# Editing a minibinder against a Nudix hydrolase

A proline, the first of two in a row, marks a loop on the surface of our target, a Nudix hydrolase domain-containing protein from Pseudomonadota. Around its rigid ring lie small nonpolar side chains, exposed backbone and several charged groups. Facing this site is a 63-residue minibinder with three helices. Nothing here comes from an experiment: both the structures and the effects on binding are computed.

Target sequence: MPAPALRPGCAALAVMVRGDRVLLVRRANPPDAGLWGFPGGRIEWGETAASAAARELAEETGIQGTPGAVLPVIEAMDRAADGTVRHHYLMVPVLCRWLAGEGAPADDALEVGWFTAGDLETVATQLSDCVAEVAGLAFQAAHAD

Starting binder: MMTFQEYLAKHFSPEEQAEILAAEDEMIEAVRALKKGGSREVVRARKARYKDVVQSLWDKRQR

Predicted starting complex, target first:
Amino acid sequence: MPAPALRPGCAALAVMVRGDRVLLVRRANPPDAGLWGFPGGRIEWGETAASAAARELAEETGIQGTPGAVLPVIEAMDRAADGTVRHHYLMVPVLCRWLAGEGAPADDALEVGWFTAGDLETVATQLSDCVAEVAGLAFQAAHAD
Amino acid sequence: MMTFQEYLAKHFSPEEQAEILAAEDEMIEAVRALKKGGSREVVRARKARYKDVVQSLWDKRQR
């Protein structure tokens, strides 16, 4: 077998605003184990980012959402102290409108929570990178309607 | 359903758990310092350190 190609992976995030809250899950696995972030995961071969976001949302939380607009792509890169890249993903945040379900942790999610902007400030030390920024854009998009 | 602390207790020794908690405390300290005029770069460095600690422990678990 040839050595694996070193390429960034592609992931989708399900960004759901419901009222004044965004939906986050607490990660069980690296690179962000123990941190809160949007539901999401790898985009599978032949799958759109929108479909991946809705699928991961359901798998991790049991919530059904209708995917919509895409927010700016996030680069997630995790380096060890010696400079070695451990994880590298381009992440596509997809706005998802709530359709059904109240949320319970499943799959890779340890906990599920709904966070106001104030809640995000309170737990800022426990957020994955860019979560506050993406949540801000999501709140803006929700209020523009 | 389990909290992150319960998850750590299930999979890691008390010494390993203490290492994660110490890295978390350093992140908390950096964020508090930032609110008092501290550095965003320090916060980023402490979060990177936390991820290093977690990744190292996860790698040992996978052996």

In the starting model, binder helix 1 sets Phe4 and Tyr7 against target Leu110 and its surroundings. Helix 2 runs past target Thr125 and Gln126. Helix 3 meets the loop carrying the proline, target Pro30, and forms salt bridges nearby. Edits always refer to the binder, and each variant is built on the running best and compared with it.

1. What does Y7W/E41Q do to the starting design? Prediction: the modelled interaction gets weaker. Binder Tyr7 originally rests against target Ala28 and Leu110, while Glu41, on helix 3, has no lasting contact. The variant cannot be placed on the target with confidence, so its contacts offer no explanation and neither edit can be singled out. The starting design remains the running best.

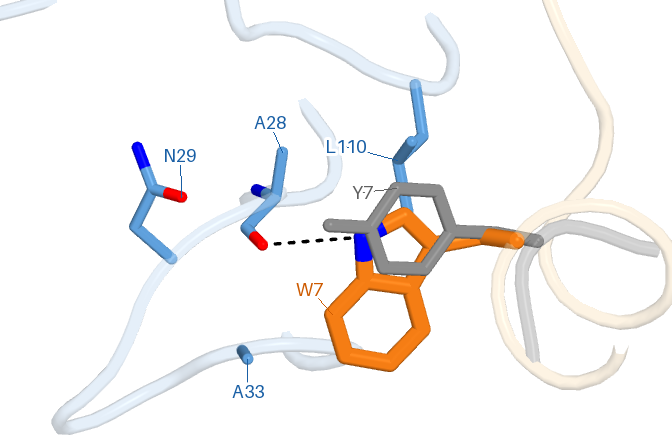
The Y7W edit, with the old side chain in gray, the new one in orange, and target Ala28, Asn29, Ala33 and Leu110 in blue. The close-ups each come from a single predicted structure, whose polar contacts are dashed; the text goes by what most predictions agree on, which may be fewer bonds.

2. How does the complex respond to V31G, on helix 2? Prediction: the edit is expected to stabilize it. Binder Val31 presses against target Thr125, which glycine only grazes. Yet binder Met27 now reaches target Leu35 and Thr125, and binder Ile28 meets target Gln126. Removing the branched side chain may let the helix settle more comfortably, enough to offset glycine's usual cost to a helix. V31G is carried forward.

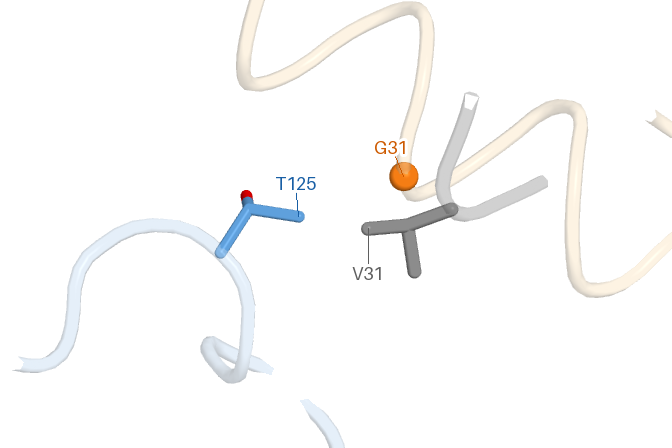
The V31G edit beside target Thr125.

3. What follows from H11N/D25A? Prediction: computed binding is essentially unchanged. Binder His11, on helix 1, and Asp25, on helix 2, make no persistent contact with the target, and neither do their replacements. That probably explains why even the removal of a charge goes unnoticed. The edits are not kept.

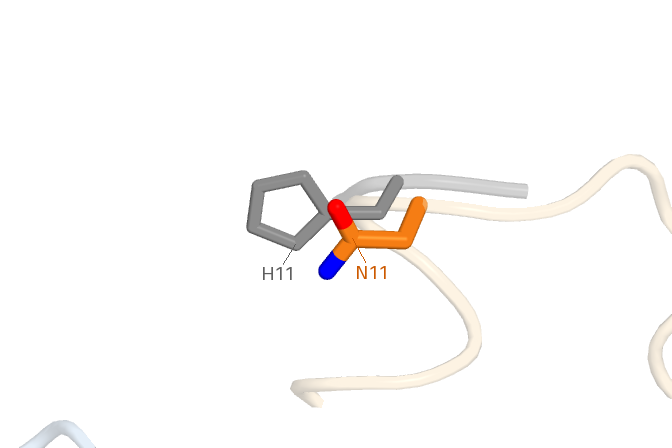
The H11N edit, with no target residue near enough to be drawn.

4. What is the effect of V54I, on helix 3? Prediction: modelled binding is reduced. Binder Val54 lightly brushes target Pro30 and Ala33, whereas isoleucine, one carbon larger, sits firmly against Ala33 alone. The contacts do not clearly explain the loss, though the extra bulk may fit awkwardly beside this loop. Valine stays.

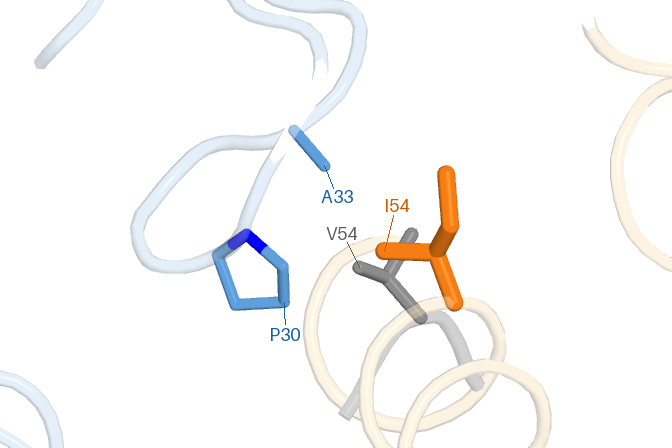
The V54I edit next to target Pro30 and Ala33.

5. How does Y7W fare by itself? Prediction: it is expected to destabilize the complex. Tryptophan keeps tyrosine's contacts with target Ala28 and Leu110, reaches target Ala33, and hydrogen-bonds to the Ala28 backbone. Binder Lys47 also gains a contact with target Thr125. These additions do not account for the result; perhaps the larger ring disturbs how helix 1 sits. The running best keeps Tyr7.

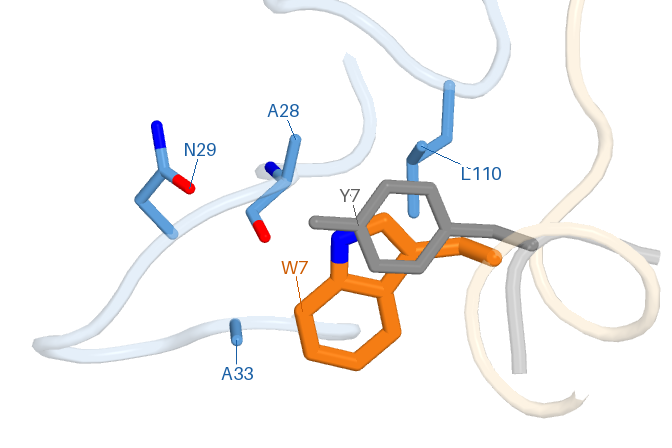
The Y7W edit among target Ala28, Asn29, Ala33 and Leu110.

6. What happens with K35R/Q55W? Prediction: the modelled interaction gets stronger. On helix 3, Gln55 touches target Pro30 and Arg86 and hydrogen-bonds to target His87. Tryptophan lies against all of these, extends to target Pro31 and Asp78, and makes its hydrogen bond to Asp78. On helix 2, the change to arginine moves a hydrogen bond from the backbone of target Glu121 to that of Thr122. Binder Val54 also closes on target Pro30 and Ala33, and binder Met27 gains a backbone hydrogen bond to target Thr125. An indole plausibly suits this spot, offering a broad face to the prolines and an NH to the aspartate, but this variant cannot divide the credit. Both edits are carried forward.

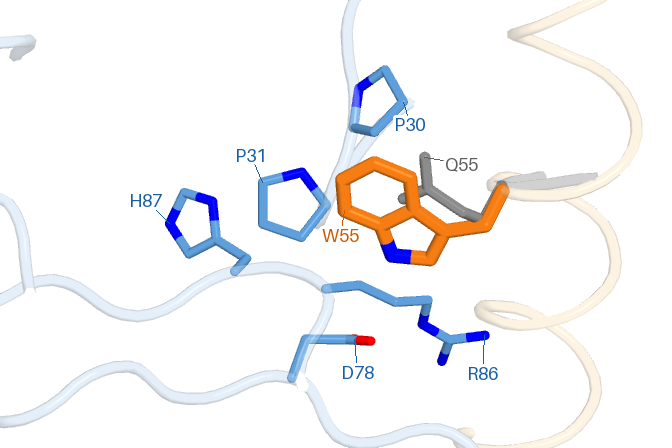
The Q55W edit with target Pro30, Pro31, Asp78, Arg86 and His87.

7. Where does M1E/W58L lead? Prediction: computed binding is greatly reduced. At the binder's N-terminus, glutamate touches target Pro105 just as methionine does. On helix 3, Trp58 covers target Pro30 and Ala33 and hydrogen-bonds to the backbone of target Ala28, while leucine retains only Pro30. Binder Phe4 and Val54 lose contacts with that loop too. The smaller side chain at 58, which has no hydrogen-bond donor, is the likelier cause, although it is not tested alone. Neither edit is kept.

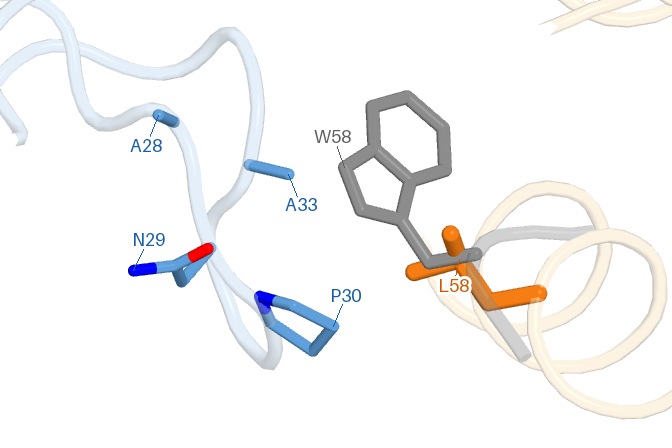
The W58L edit beside target Ala28, Asn29, Pro30 and Ala33.

8. What does R35M/W55Q do? Prediction: the pair is expected to destabilize the complex severely. Binder Met35 loses arginine's hydrogen bond to the backbone of target Thr122 and finds no steady partner. Binder Gln55 recovers its bond to target His87 but gives up target Pro31 and Asp78. The contacts that binder Met27 and Val54 gained in variant 6 also disappear, suggesting that one or both edited positions help seat their neighbours. Arg35 and Trp55 stay in the binder.

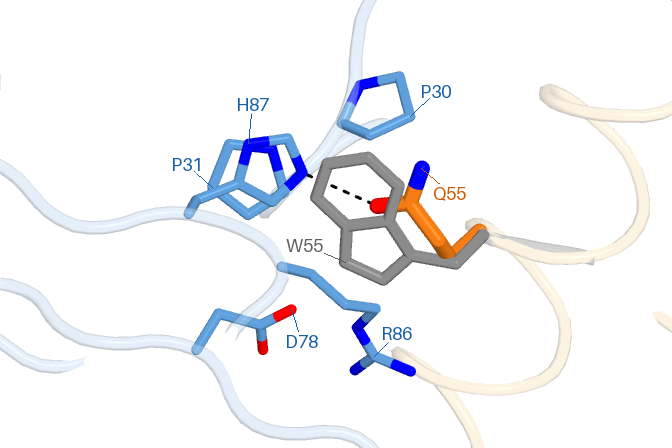
The W55Q edit facing target Pro30, Pro31, Asp78, Arg86 and His87.

9. How does T3P/G31N compare with the running best? Prediction: the modelled interaction holds about level. On helix 1, proline rests against target Glu111, which threonine only skims. Binder Asn31 contacts target Thr125 and hydrogen-bonds to the backbone of target Thr122, so a polar side chain can be accommodated here. Meanwhile, binder Met1 leaves target Pro105, and binder Phe4 loses target Ala33 and its backbone hydrogen bond to Glu111. Gains and losses may cancel, and the pair is not adopted.

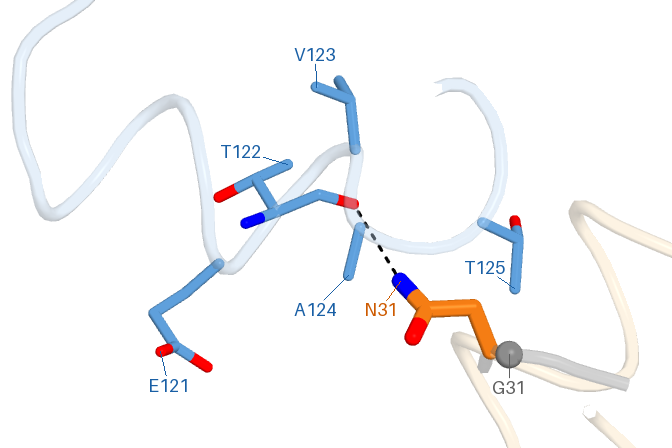
The G31N edit along the target stretch from Glu121 to Thr125.

10. What does Y7W do now that the binder carries Arg35 and Trp55? Prediction: modelled binding is sharply reduced. Tryptophan again adds target Ala33 to the contacts with Ala28 and Leu110. Farther away, binder Val54 loses target Pro30 and Ala33, and binder Trp55 loses its hydrogen bond to target Asp78. Binder Lys51 instead pairs with Asp78 and touches target Leu35. Extra bulk on helix 1 may thus shift helix 3 on the loop they share. The edit is dropped.

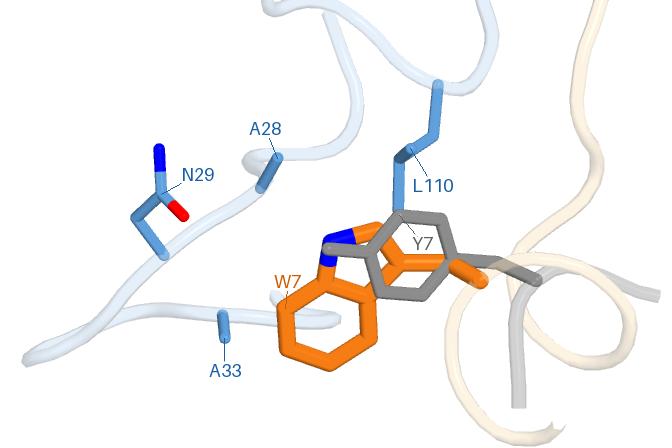
The Y7W edit near target Ala28, Asn29, Ala33 and Leu110.

11. What comes of F4R/W55Y? Prediction: the modelled interaction gets much weaker. Binder Phe4 nestles among target Arg26, Ala33, Gly34 and Leu110. Arginine keeps some of that contact but brings a positive charge close to Arg26. Binder Tyr55 holds only target Arg86 from the patch that tryptophan covers. Binder Tyr7 gains a hydrogen bond to target Asn29, while binder Met27 and Val54 lose contacts. Charge repulsion and lost coverage could both contribute, and neither edit is retained.

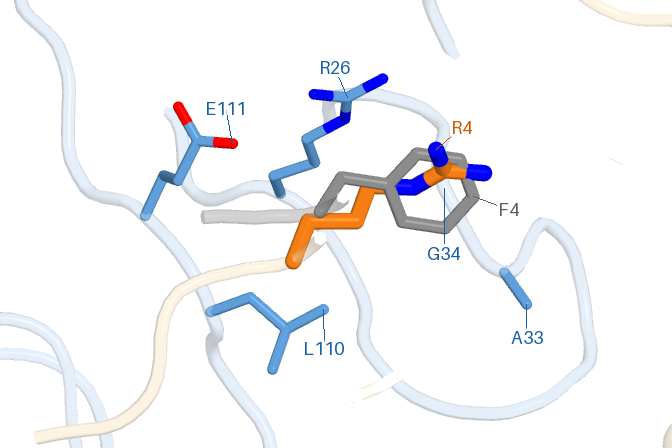
The F4R edit with target Arg26, Ala33, Gly34, Leu110 and Glu111.

12. And what of F4L alone? Prediction: computed binding is reduced by a wide margin. Leucine touches only target Arg26, giving up target Ala33, Gly34 and Leu110 and the backbone hydrogen bond to Glu111. Binder Met27 also lets go of target Thr125, and binder Val54 of Ala33. Being hydrophobic seems insufficient here, as the patch probably needs a broad, flat ring to span it. The binder keeps Phe4.

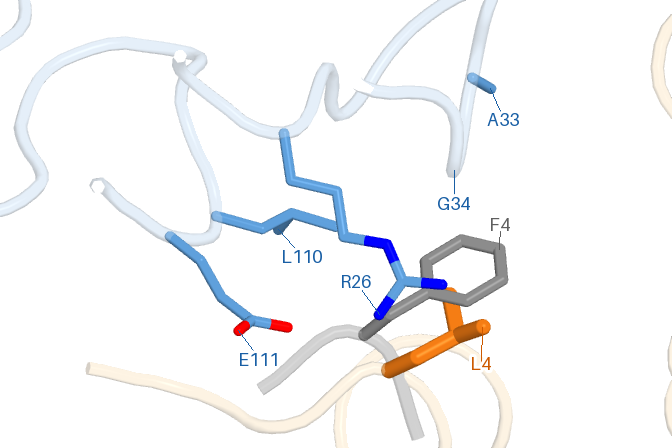
The F4L edit among target Arg26, Ala33, Gly34, Leu110 and Glu111.

13. How does the interface take Y7W/E24W? Prediction: the pair is expected to destabilize the complex. On helix 2, Glu24 forms a salt bridge with target Arg26, which tryptophan trades for contact with target Gly34, Leu35 and Gln126. Binder Trp7 again reaches target Ala33, and binder Lys47 bonds to the backbone of target Thr125. However, binder Phe4 loses target Arg26, Ala33 and Leu110, so the new rings may gain ground at its expense. The running best stands.

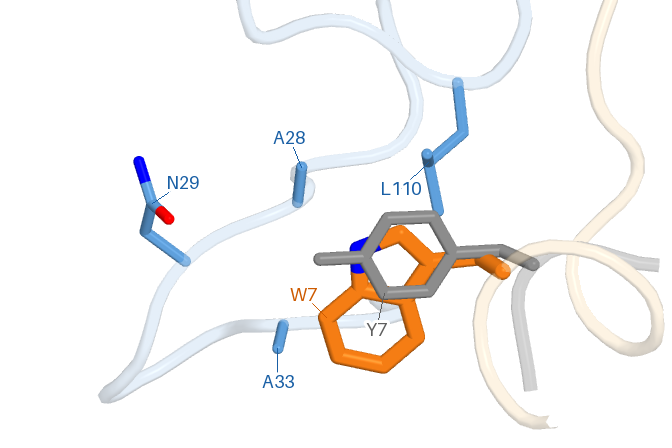
The Y7W edit against target Ala28, Asn29, Ala33 and Leu110.

14. What is the result of Y50S/R61V? Prediction: the modelled interaction becomes far weaker. On helix 3, Tyr50 leans on target Leu35 and hydrogen-bonds to the backbone of target Ala33. Arg61, in the binder's tail, bonds to target Asn29. Serine is probably too short to stand in for tyrosine, and valine's side chain cannot hydrogen-bond, but the variant has no reliable placement in which to check either idea. Both edits are discarded.

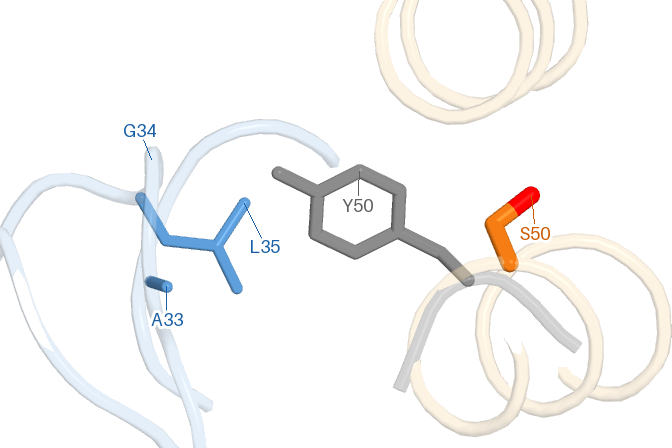
The Y50S edit beside target Ala33, Gly34 and Leu35.

15. What does Y7W/Y50F bring? Prediction: modelled binding is greatly reduced. Binder Phe50 still meets target Leu35 but lacks the hydroxyl that bonds to the backbone of target Ala33. Binder Trp7 touches target Ala28 and Leu110, as tyrosine does. Elsewhere on the binder, Lys47 and Lys51 gain contacts while Phe4, Met27 and Val54 lose some. Since Y7W alone causes a large predicted loss in this same design, the value of the hydroxyl remains unresolved. Neither edit is kept.

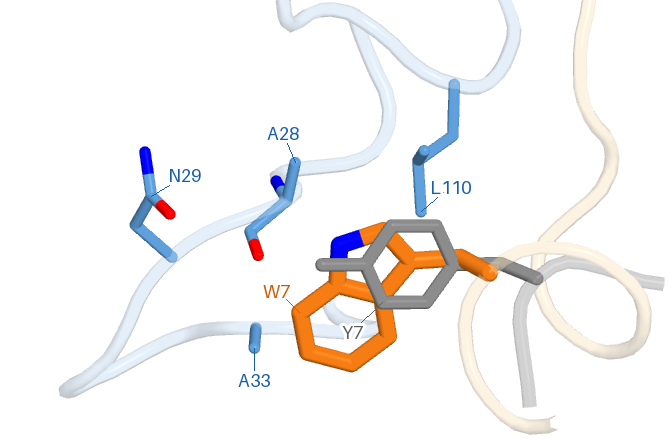
The Y7W edit alongside target Ala28, Asn29, Ala33 and Leu110.

16. How does F4E/D52Y turn out? Prediction: it is expected to destabilize the complex heavily. The first edit replaces the binder's Phe4 ring with a charged group at a largely nonpolar patch. The second removes binder Asp52, the salt-bridge partner of target Arg86. Either could be costly, but the bound arrangement is too uncertain to show new contacts. The running best is retained.

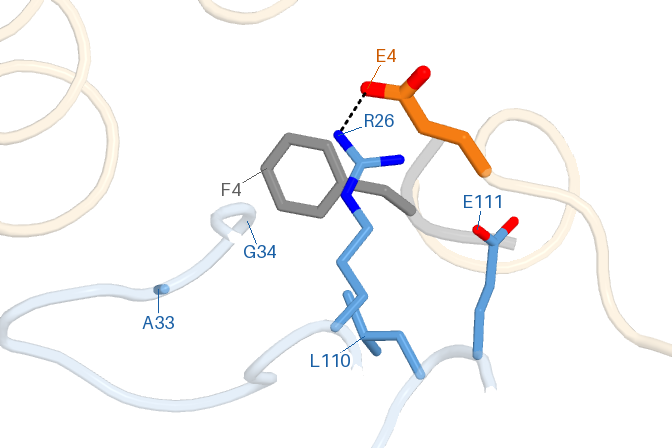
The F4E edit near target Arg26, Ala33, Gly34, Leu110 and Glu111.

17. What happens with T3P/V43A? Prediction: computed binding is improved. Binder Pro3 again settles against target Glu111, near the start of helix 1, where a helix tolerates proline well. On helix 3, alanine only grazes target Thr125 where valine pressed on it, and binder Lys47 now lies against that threonine. Binder Lys51 gains a salt bridge to target Asp78. Lost are the contact of binder Met1 with target Pro105 and the hydrogen bonds of binder Phe4 and Arg35 to target Glu111 and Thr122, respectively. Trimming a valine beside Thr125 echoes V31G, though neither edit here is isolated. Both are carried forward.

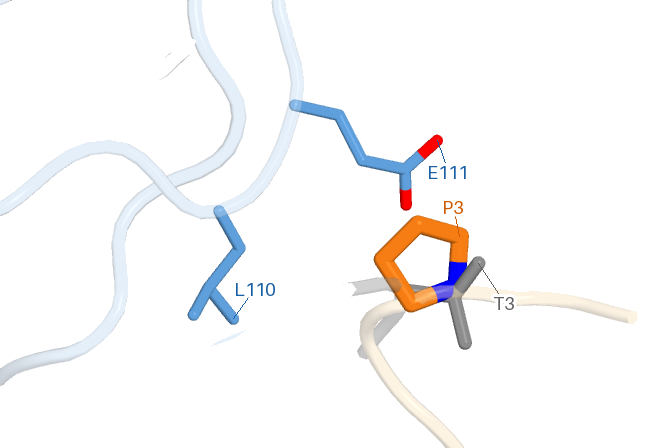
The T3P edit next to target Leu110 and Glu111.

18. What does W55Q do as a single edit? Prediction: the modelled interaction gets weaker. Glutamine keeps target Pro30 and Arg86 and bonds to His87, but loses target Pro31 and Asp78. Binder Tyr7 gains a hydrogen bond to target Asn29 and binder Lys51 touches target Leu35, apparently without making up the difference. This variant isolates position 55 and supports the idea that the indole's reach and hydrogen bond matter in their own right. Tryptophan stays.

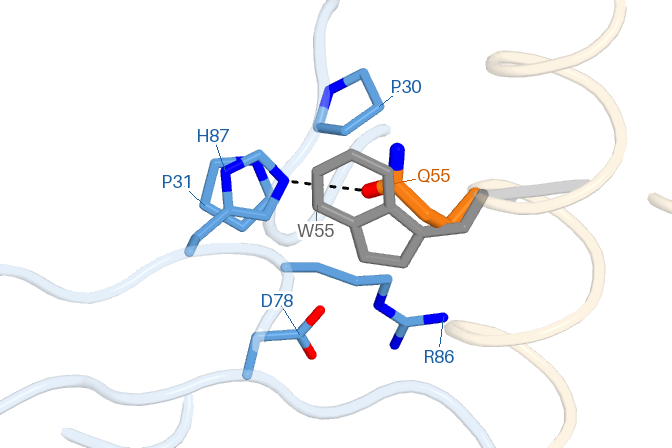
The W55Q edit with target Pro30, Pro31, Asp78, Arg86 and His87.

The best design overall is variant 17, which carries T3P/V31G/K35R/V43A/Q55W. Its predicted binding is greatly improved over the start, and its interface is modelled with confidence.

Final binder: MMPFQEYLAKHFSPEEQAEILAAEDEMIEAGRALRKGGSREVARARKARYKDVVWSLWDKRQR

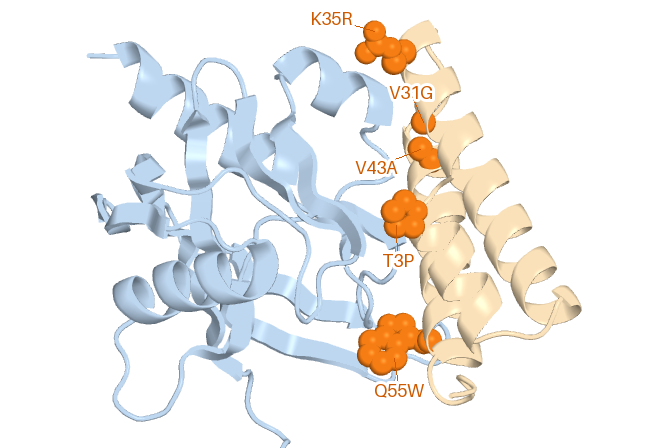
The whole final complex, with the target in pale blue, the binder in pale orange, and side chains that differ from the start as orange spheres.

Against this target, the predictions favor aromatic side chains matched in size to each patch. On helix 1, that means Phe4 across target Arg26, Gly34 and Leu110, and Tyr7 against target Ala28 and Leu110. On helix 3, Trp55 covers target Pro30 and Pro31 and bonds to Asp78, with a compact Val54 beside it. Binder Tyr50 and Trp58 each combine a ring with a hydrogen bond to the target backbone, though the evidence for them comes from paired edits.

Near target Thr125, the predictions favor leaving room, with glycine at binder position 31 and Met27 lying along the surface. Alanine at 43 is favored in combination with proline at 3. Complementary charges complete the modelled interface: binder Glu24 with target Arg26, binder Lys47 with target Asp129, binder Lys51 with target Asp32 and Asp78, and binder Asp52 with target Arg86.

The predictions argue against tryptophan at binder position 7, isoleucine at 54, glutamine at 55 and leucine at 4, and, from paired edits, against a charge at 4. They favor an overall fit in which the aromatic side chains stay seated, even where a bulkier residue would touch more of the target.